# Mutational analysis of a minibinder against a DUF2383 domain-containing protein

Target, a DUF2383 domain-containing protein from a Clostridiales bacterium (possibly one domain of it): MEAIAENKTKRVFAENEAELLNECMKSVLLGMQSLDVVEKVAVGELNAYVKQQMGEYAALSERVSARMKELDVEPEIYGSFKQKWQKKMVKLSIFGDKSNSNIAEKLIKGTNMGITDLTRCLNDNSISVSDETARIAADVLAFFSGSVEALKKFL

Starting design, an 89-residue minibinder: DDDDKDELISILKEIIKDLSKLLKRLRKNGGASEKIVAKLRDLIRRLIEAIESIEKGDSNSETIEKIIDKIFKFGFRWQAFIDDEVEHH

Computed backbone of the complex, before any changes:
């Protein structure tokens, strides 16, 4: 009885770990795809900022990936479709107005959607994940929040 | 101008291509709900109509923005696509 209940608890914990880590990875990768598109269009100070942000996103993706590998979490199977879709959505969103102001607006809106989704996932799973995984999610959220604040000066 | 219209049409055609591949996979696998299939067909139809409108010169930024908004909202319903086994072989 005790061994069966402990195994069920470990399975639920592992599933919550995987859910939160995959949400982190999705949010980071979609942001990276957005910046890849924007980097080719943005000019001046915004371009420099976007390039710096791409480095930060890459570091976060490696951190999330390392944790996923540590816990034997498999990547989401539809990730490549979502990434292709994100690139096209970003291209459309800035097509008609390539000004730094419009680009910043679109990046803020997209990042805020990511904040909302990851925050919801963290709140749903924070009790049932390890402290290290919860910390990674909180650090991703803090990074997104800082990005939104920094982008405001380009509006 | 004409280069901008060609670029927009090219982007929309790529989206239609991706959605058509998704629709084909969903029909081939047999597990997709008729509701999801109908939504995909409607979106593809609207995109084709948008391209035709752009080619005629009737489009304005407001009309294009409405299309982008619908595509963006459709993208946030990823769960329906995942549940319908988009990656299943």
């Amino acid at each position: 009885m005790e061994a069966i209940a402990e195994n069920k608890t470990k399975r639920v914990f592992a599933e919550n770990e995987a859910e939160l880590l995959n949400e982190c990875m999705k949010s980071v990768l979609l942001g990276m795809q957005s910046l890849d598109v924007v980097e080719k269009v943005a000019v001046g100070e915004l371009n420099a900022y976007v390039k710096q942000q791409m480095g930060e996103y890459a570091a976060l993706s490696e951190r999330v990936s390392a944790r996923m590998k540590e816990l034997d979490v498999e990547p989401e199977i539809y990730g490549s479709f979502k990434q292709k879709w994100q690139k096209k959505m970003v291209k459309l969103s800035i097509f008609g107005d390539k000004s730094n102001s419009n680009i910043a607006e679109k990046l803020i809106k997209g990042t805020n959607m990511g904040i909302t989704d990851l925050t919801r996932c963290l709140n749903d799973n924070s009790i049932s994940v390890s402290d290290e995984t919860a910390r990674i999610a909180a650090d991703v959220l803090a990074f997104f929040s800082g990005s939104v604040e920094a982008l405001k000066k380009f509006l | 101008d004409d280069d901008d219209k060609d670029e927009l049409i090219s982007i929309l055609k790529e989206i239609i291509k991706d959605l058509s591949k998704l629709l084909k996979r969903l029909r081939k696998n047999g597990g997709a709900s008729e509701k999801i299939v109908a939504k995909l067909r409607d979106l593809i139809r609207r995109l084709i109509e948008a391209i035709e409108s752009i080619e005629k010169g009737d489009s304005n930024s407001e009309t294009i923005e409405k299309i982008i908004d619908k595509i963006f909202k459709f993208g946030f319903r990823w769960q329906a696509f995942i549940d319908d086994e988009v990656e299943h072989h």

The site is a mostly helical stretch of the target, running from Y78 in a loop through F81, W85, M89 and L92 to F95, with lysines along its edges. The starting design meets it with helices 1 and 3. All structures and effects on binding described here are computational predictions, and none has been measured.

## The surface around target Y78 and F81

Trial 1 makes L22->F in helix 1, where binder L22 only grazes target F81. The mutation is predicted to stabilize the complex greatly and gives the current lead. F22 rests against both target Y78 and F81, suggesting that its ring spans an aromatic patch that leucine cannot cover. Farther along the helix, binder E7 and E14 gain salt bridges to target K98 and K91, respectively.

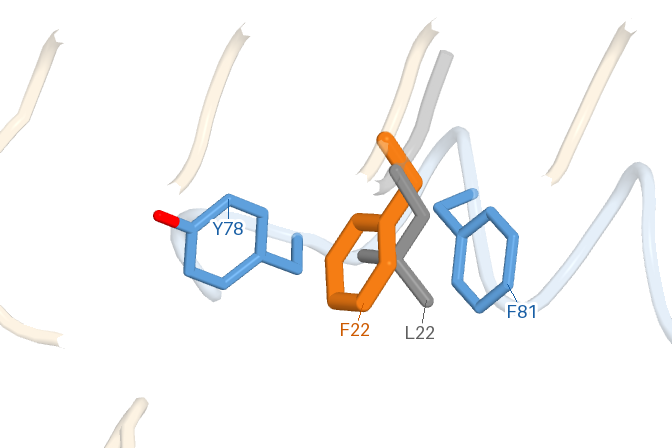
L22->F beside target Y78 and F81, with the old binder laid onto the new pose, the old side chain in gray, the new one in orange and target residues in blue. Dashes in these pictures mark polar contacts in a single prediction; only those that persist from model to model count as bonds in the text.

Trial 2 tests R25->D. Binder R25, in helix 1, hydrogen-bonds to the backbone of target I77 and lies against Y78. The variant is expected to be a stronger binder and is carried forward. D25 merely brushes target Y78, so the contacts do not explain the gain, although an acid may suit this lysine-rich site better than arginine does.

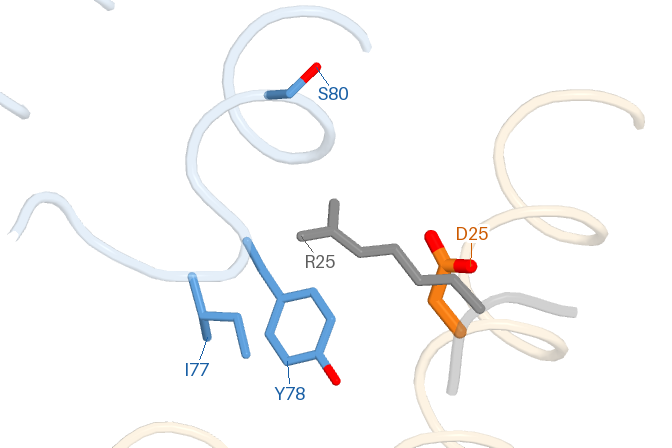
R25->D near target I77, Y78 and S80.

Trial 3 combines D4->K + L26->V + F72->L + V86->E. In helix 1, binder D4 skims target F95 and L26 contacts target Y78; in helix 3, F72 contacts target M89 and V86 contacts target Y78. The set is predicted to improve binding and becomes the current lead.

K4 and V26 behave much like their predecessors, while L72 reaches target L92 and S93 as well as M89. E86 forms a salt bridge with target K82 and a hydrogen bond to the Y78 backbone, despite lying near the like-charged target E76. The helix 3 changes plausibly contribute, but no mutation is tested alone.

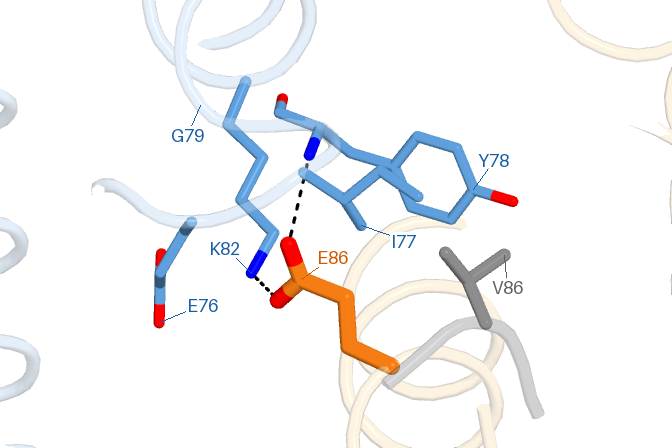
V86->E with target E76, I77, Y78, G79 and K82.

## Side chains along the target helix and its adjoining loop

Trial 4 introduces I11->Q + I36->L. Binder I11, in helix 1, sits against target L92 and F95, while I36, in helix 2, has only marginal contact with target Y78. Predicted binding is essentially unchanged, and the current lead stays. Q11 contacts target K91 instead of the hydrophobic pair, and L36 settles against target Y78. Losses and gains may offset each other.

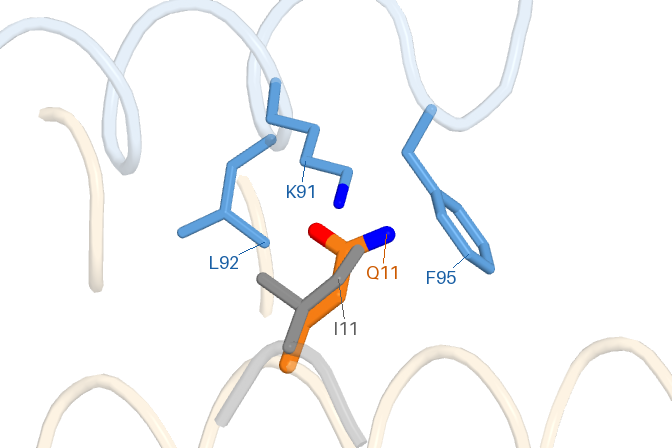
I11->Q beside target K91, L92 and F95.

Trial 5 makes I82->V in helix 3, where binder I82 leans on target Y78. This is predicted to impair binding and is not kept. V82, shorter by one carbon, leaves target Y78 and only just reaches target K82. The position probably needs the length of isoleucine to fill the space near these residues.

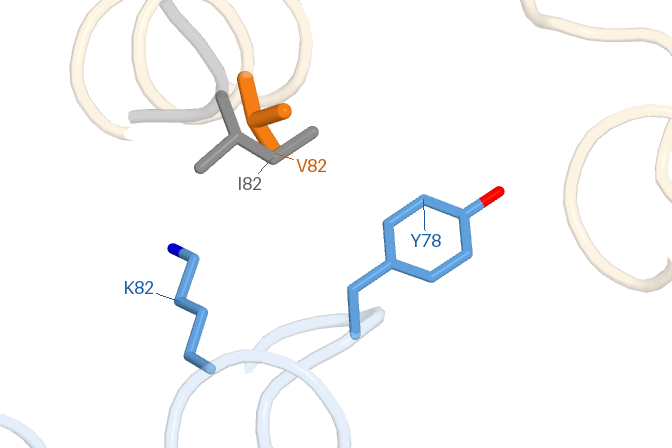
I82->V with target Y78 and K82.

Trial 6 alters helix 1 with K4->S + E7->D + E14->I + F22->W. Binder K4 grazes target F95, E7 lies against it, E14 forms a salt bridge with target K88, and F22 spans target Y78 and F81. The variant is expected to be a much weaker binder than the current lead and is dropped.

S4 and D7 scarcely reach target F95, and I14 still touches target K88 but cannot pair with its charge. W22 keeps target F81 and loses Y78, perhaps because the larger ring fits poorly. Any of these losses could contribute.

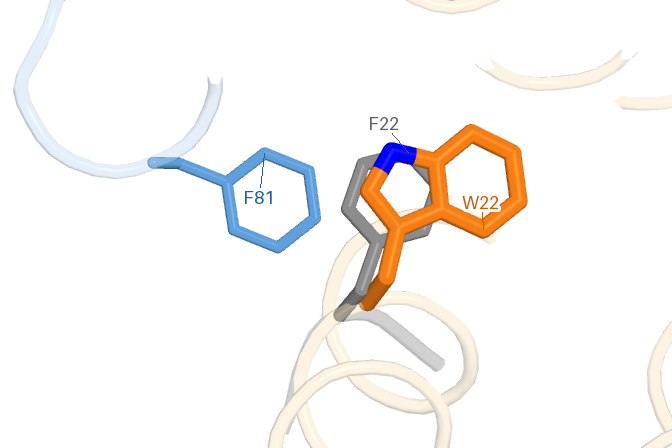
F22->W beside target F81, with the old binder laid onto the new pose.

Trial 7 applies K4->Q + L8->Y + F22->L + I82->S. Binder K4 lightly touches target F95, and L8, also in helix 1, rests on it. F22 covers target Y78 and F81, and I82 also contacts Y78. The combination is predicted to destabilize the complex markedly, so the current lead stands.

Q4 now contacts target F95, and Y8 reaches target L92 and F95 while hydrogen-bonding to the G96 backbone. However, L22 and S82 both give up target Y78. Trials 1 and 5 suggest that smaller side chains at these positions cost more than the new contacts supply.

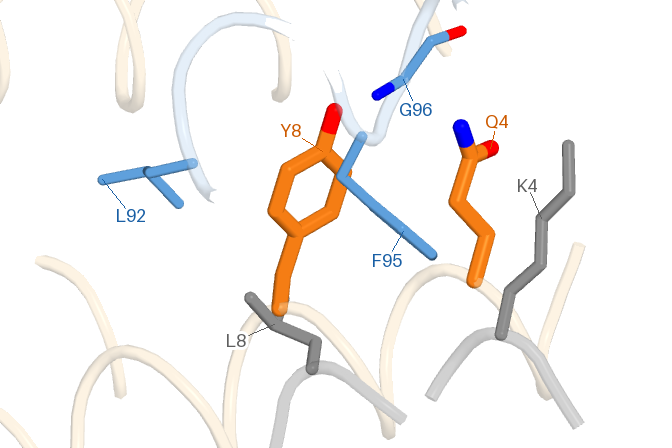
L8->Y + K4->Q near target L92, F95 and G96.

Trial 8 tests F22->Y alone, adding a hydroxyl to the binder ring that lies against target Y78 and F81. It is predicted to impair binding severely and is discarded. Y22 retains only target F81, and binder I82 also loses target Y78. The hydroxyl is probably hard to accommodate here. Of leucine, phenylalanine, tryptophan and tyrosine, only phenylalanine engages both target rings.

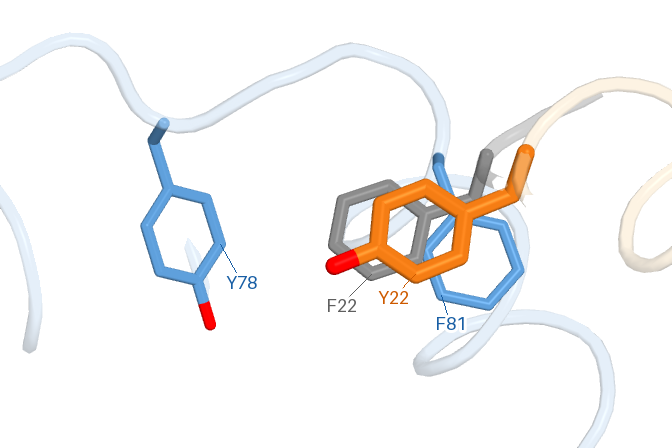
F22->Y with target Y78 and F81.

## The surface around target L92 and F95

Trial 9 makes I64->L + I68->A in helix 3. Binder I64 hardly reaches target F95, whereas I68 contacts target L92 and F95. The pair is predicted to stabilize the complex and enters the current lead.

L64 and A68 both contact target F95, as binder K4 and E65 now do, although binder I11 loses it. A smaller residue at position 68 may let the ring settle differently between the binder helices, but the effects of the two mutations cannot be separated.

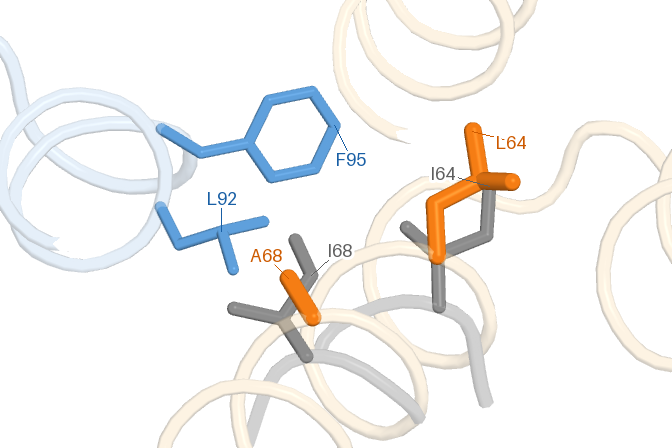
I68->A + I64->L beside target L92 and F95.

Trial 10 introduces E7->D + A68->P. Both binder residues touch target F95, and E7 also forms a salt bridge with target K98. A weaker binder is expected, and neither mutation is retained. D7 loses the salt bridge, P68 contacts target L92 instead, and binder K4, L64 and E65 all lose their packing against F95. Aspartate may be too short, and proline, which lacks a backbone amide hydrogen, may distort helix 3.

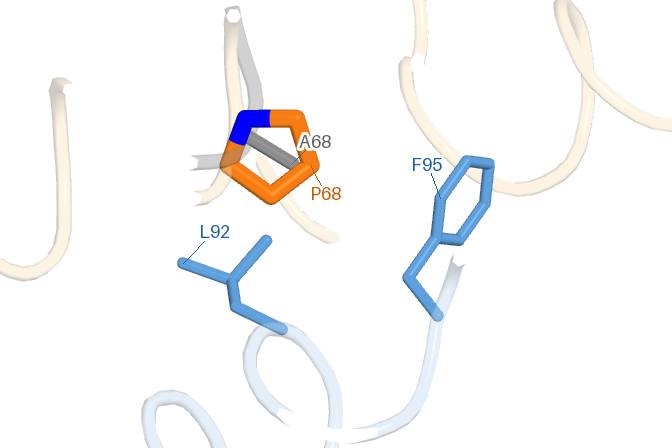
A68->P near target L92 and F95.

Trial 11 tests L8->W + L64->M, replacing binder leucines that meet target F95 from helices 1 and 3. The pair is predicted to destabilize the complex greatly and is set aside. The binder cannot be placed reliably on the target, so no new contacts can be assigned. Crowding of F95 by the bulky tryptophan is one possibility, but methionine could also be responsible.

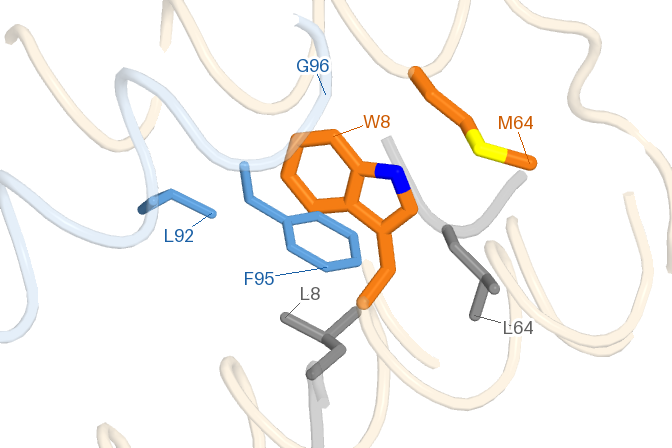
L8->W + L64->M with target L92, F95 and G96.

## The polar rim and the center around target W85

Trial 12 reverses a charge in helix 3 with D83->K, where binder D83 forms a salt bridge with target K82. The predicted stability of the complex stays about the same, and the current lead keeps D83. K83 pairs with target D117 instead. With both charges within reach, the new salt bridge may simply substitute for the old.

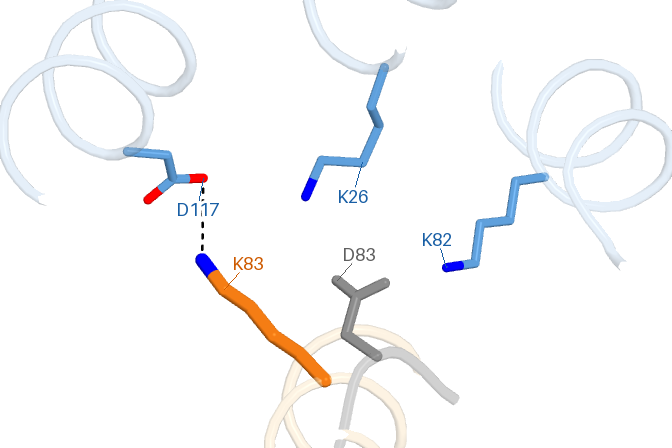
D83->K among target K26, K82 and D117.

Trial 13 makes H89->F in the binder's C-terminal loop, where H89 touches target I77. The variant is expected to bind about as well as the current lead and is not adopted. F89 rests on target Y78, while binder I82 loses Y78 and binder W78 loses target F81. The added ring seems to redistribute packing without a net benefit.

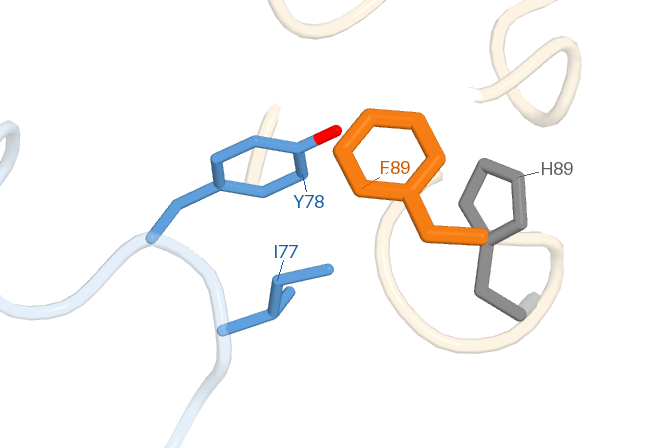
H89->F beside target I77 and Y78.

Trial 14 combines I15->M + W78->F. Binder I15, in helix 1, contacts target W85 and K88, and binder W78, in helix 3, contacts target F81 and W85. The pair is predicted to improve binding and is carried forward.

M15 keeps the earlier partners and adds target M89 and L92, while F78 preserves the aromatic contacts with a smaller ring. Long, flexible methionine may follow this hydrophobic surface better than branched isoleucine, though neither mutation is isolated.

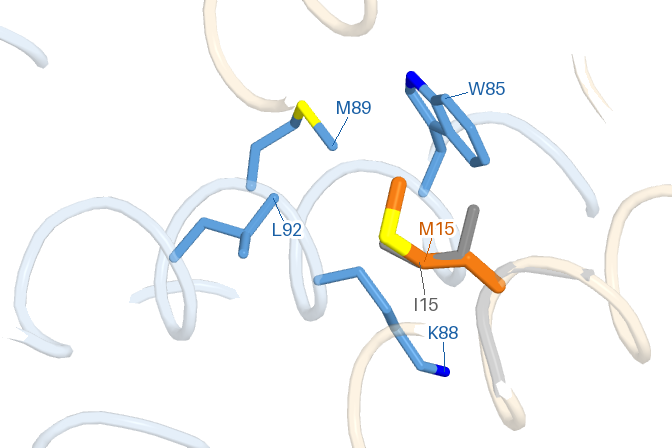
I15->M with target W85, K88, M89 and L92.

Trial 15 applies E52->R + D83->N. Binder E52, in helix 2, makes no consistent contact with the target, and D83 pairs with target K82. No appreciable change in binding is predicted, and the current lead remains. R52 likewise finds no lasting partner, and N83 hydrogen-bonds to target K82. Together with trial 12, this suggests that the salt bridge from D83 is dispensable.

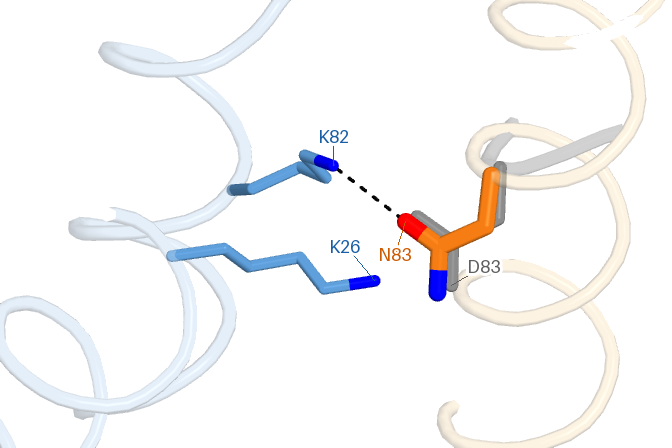
D83->N near target K26 and K82.

## The complex and the preferences of the target

The best design overall comes from trial 14 and is expected to be a much stronger binder than the starting design, with a confidently predicted interface. It carries D4->K + I15->M + L22->F + R25->D + L26->V + I64->L + I68->A + F72->L + W78->F + V86->E.

Final design: DDDKKDELISILKEMIKDLSKFLKDVRKNGGASEKIVAKLRDLIRRLIEAIESIEKGDSNSETLEKIADKILKFGFRFQAFIDDEEEHH

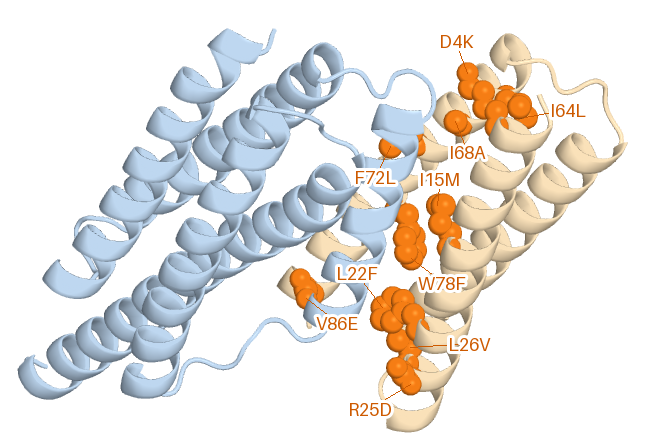
The whole final complex, with the target in pale blue, the binder in pale orange and side chains that differ from the start as orange spheres.

The predictions favor a closely fitted hydrophobic face extending from target Y78 to F95. The clearest preference is for phenylalanine at binder position 22, against target Y78 and F81, supported by isoleucine at binder position 82. In the center, binder M15, L19, I71, L72 and F78 cover target F81, W85, M89 and L92. Around target F95, the favored arrangement has leucines at binder positions 8 and 64 and a small alanine at 68. The evidence for M15, L64, A68, L72 and F78 comes only from combined mutations.

At the edges, the predictions favor acidic side chains facing the target lysines: binder E7, E14, D18 and E86 pair with target K98, K91, K88 and K82, respectively. Aspartate is preferred to arginine at binder position 25, whereas position 83 tolerates acidic, basic or neutral polar residues.

The predictions disfavor tyrosine or leucine at binder position 22 and a shorter side chain at 82. Tryptophan at 8 or 22, aspartate at 7, methionine at 64 and proline at 68 also warrant caution, although each appears only alongside other mutations in variants predicted to bind more weakly.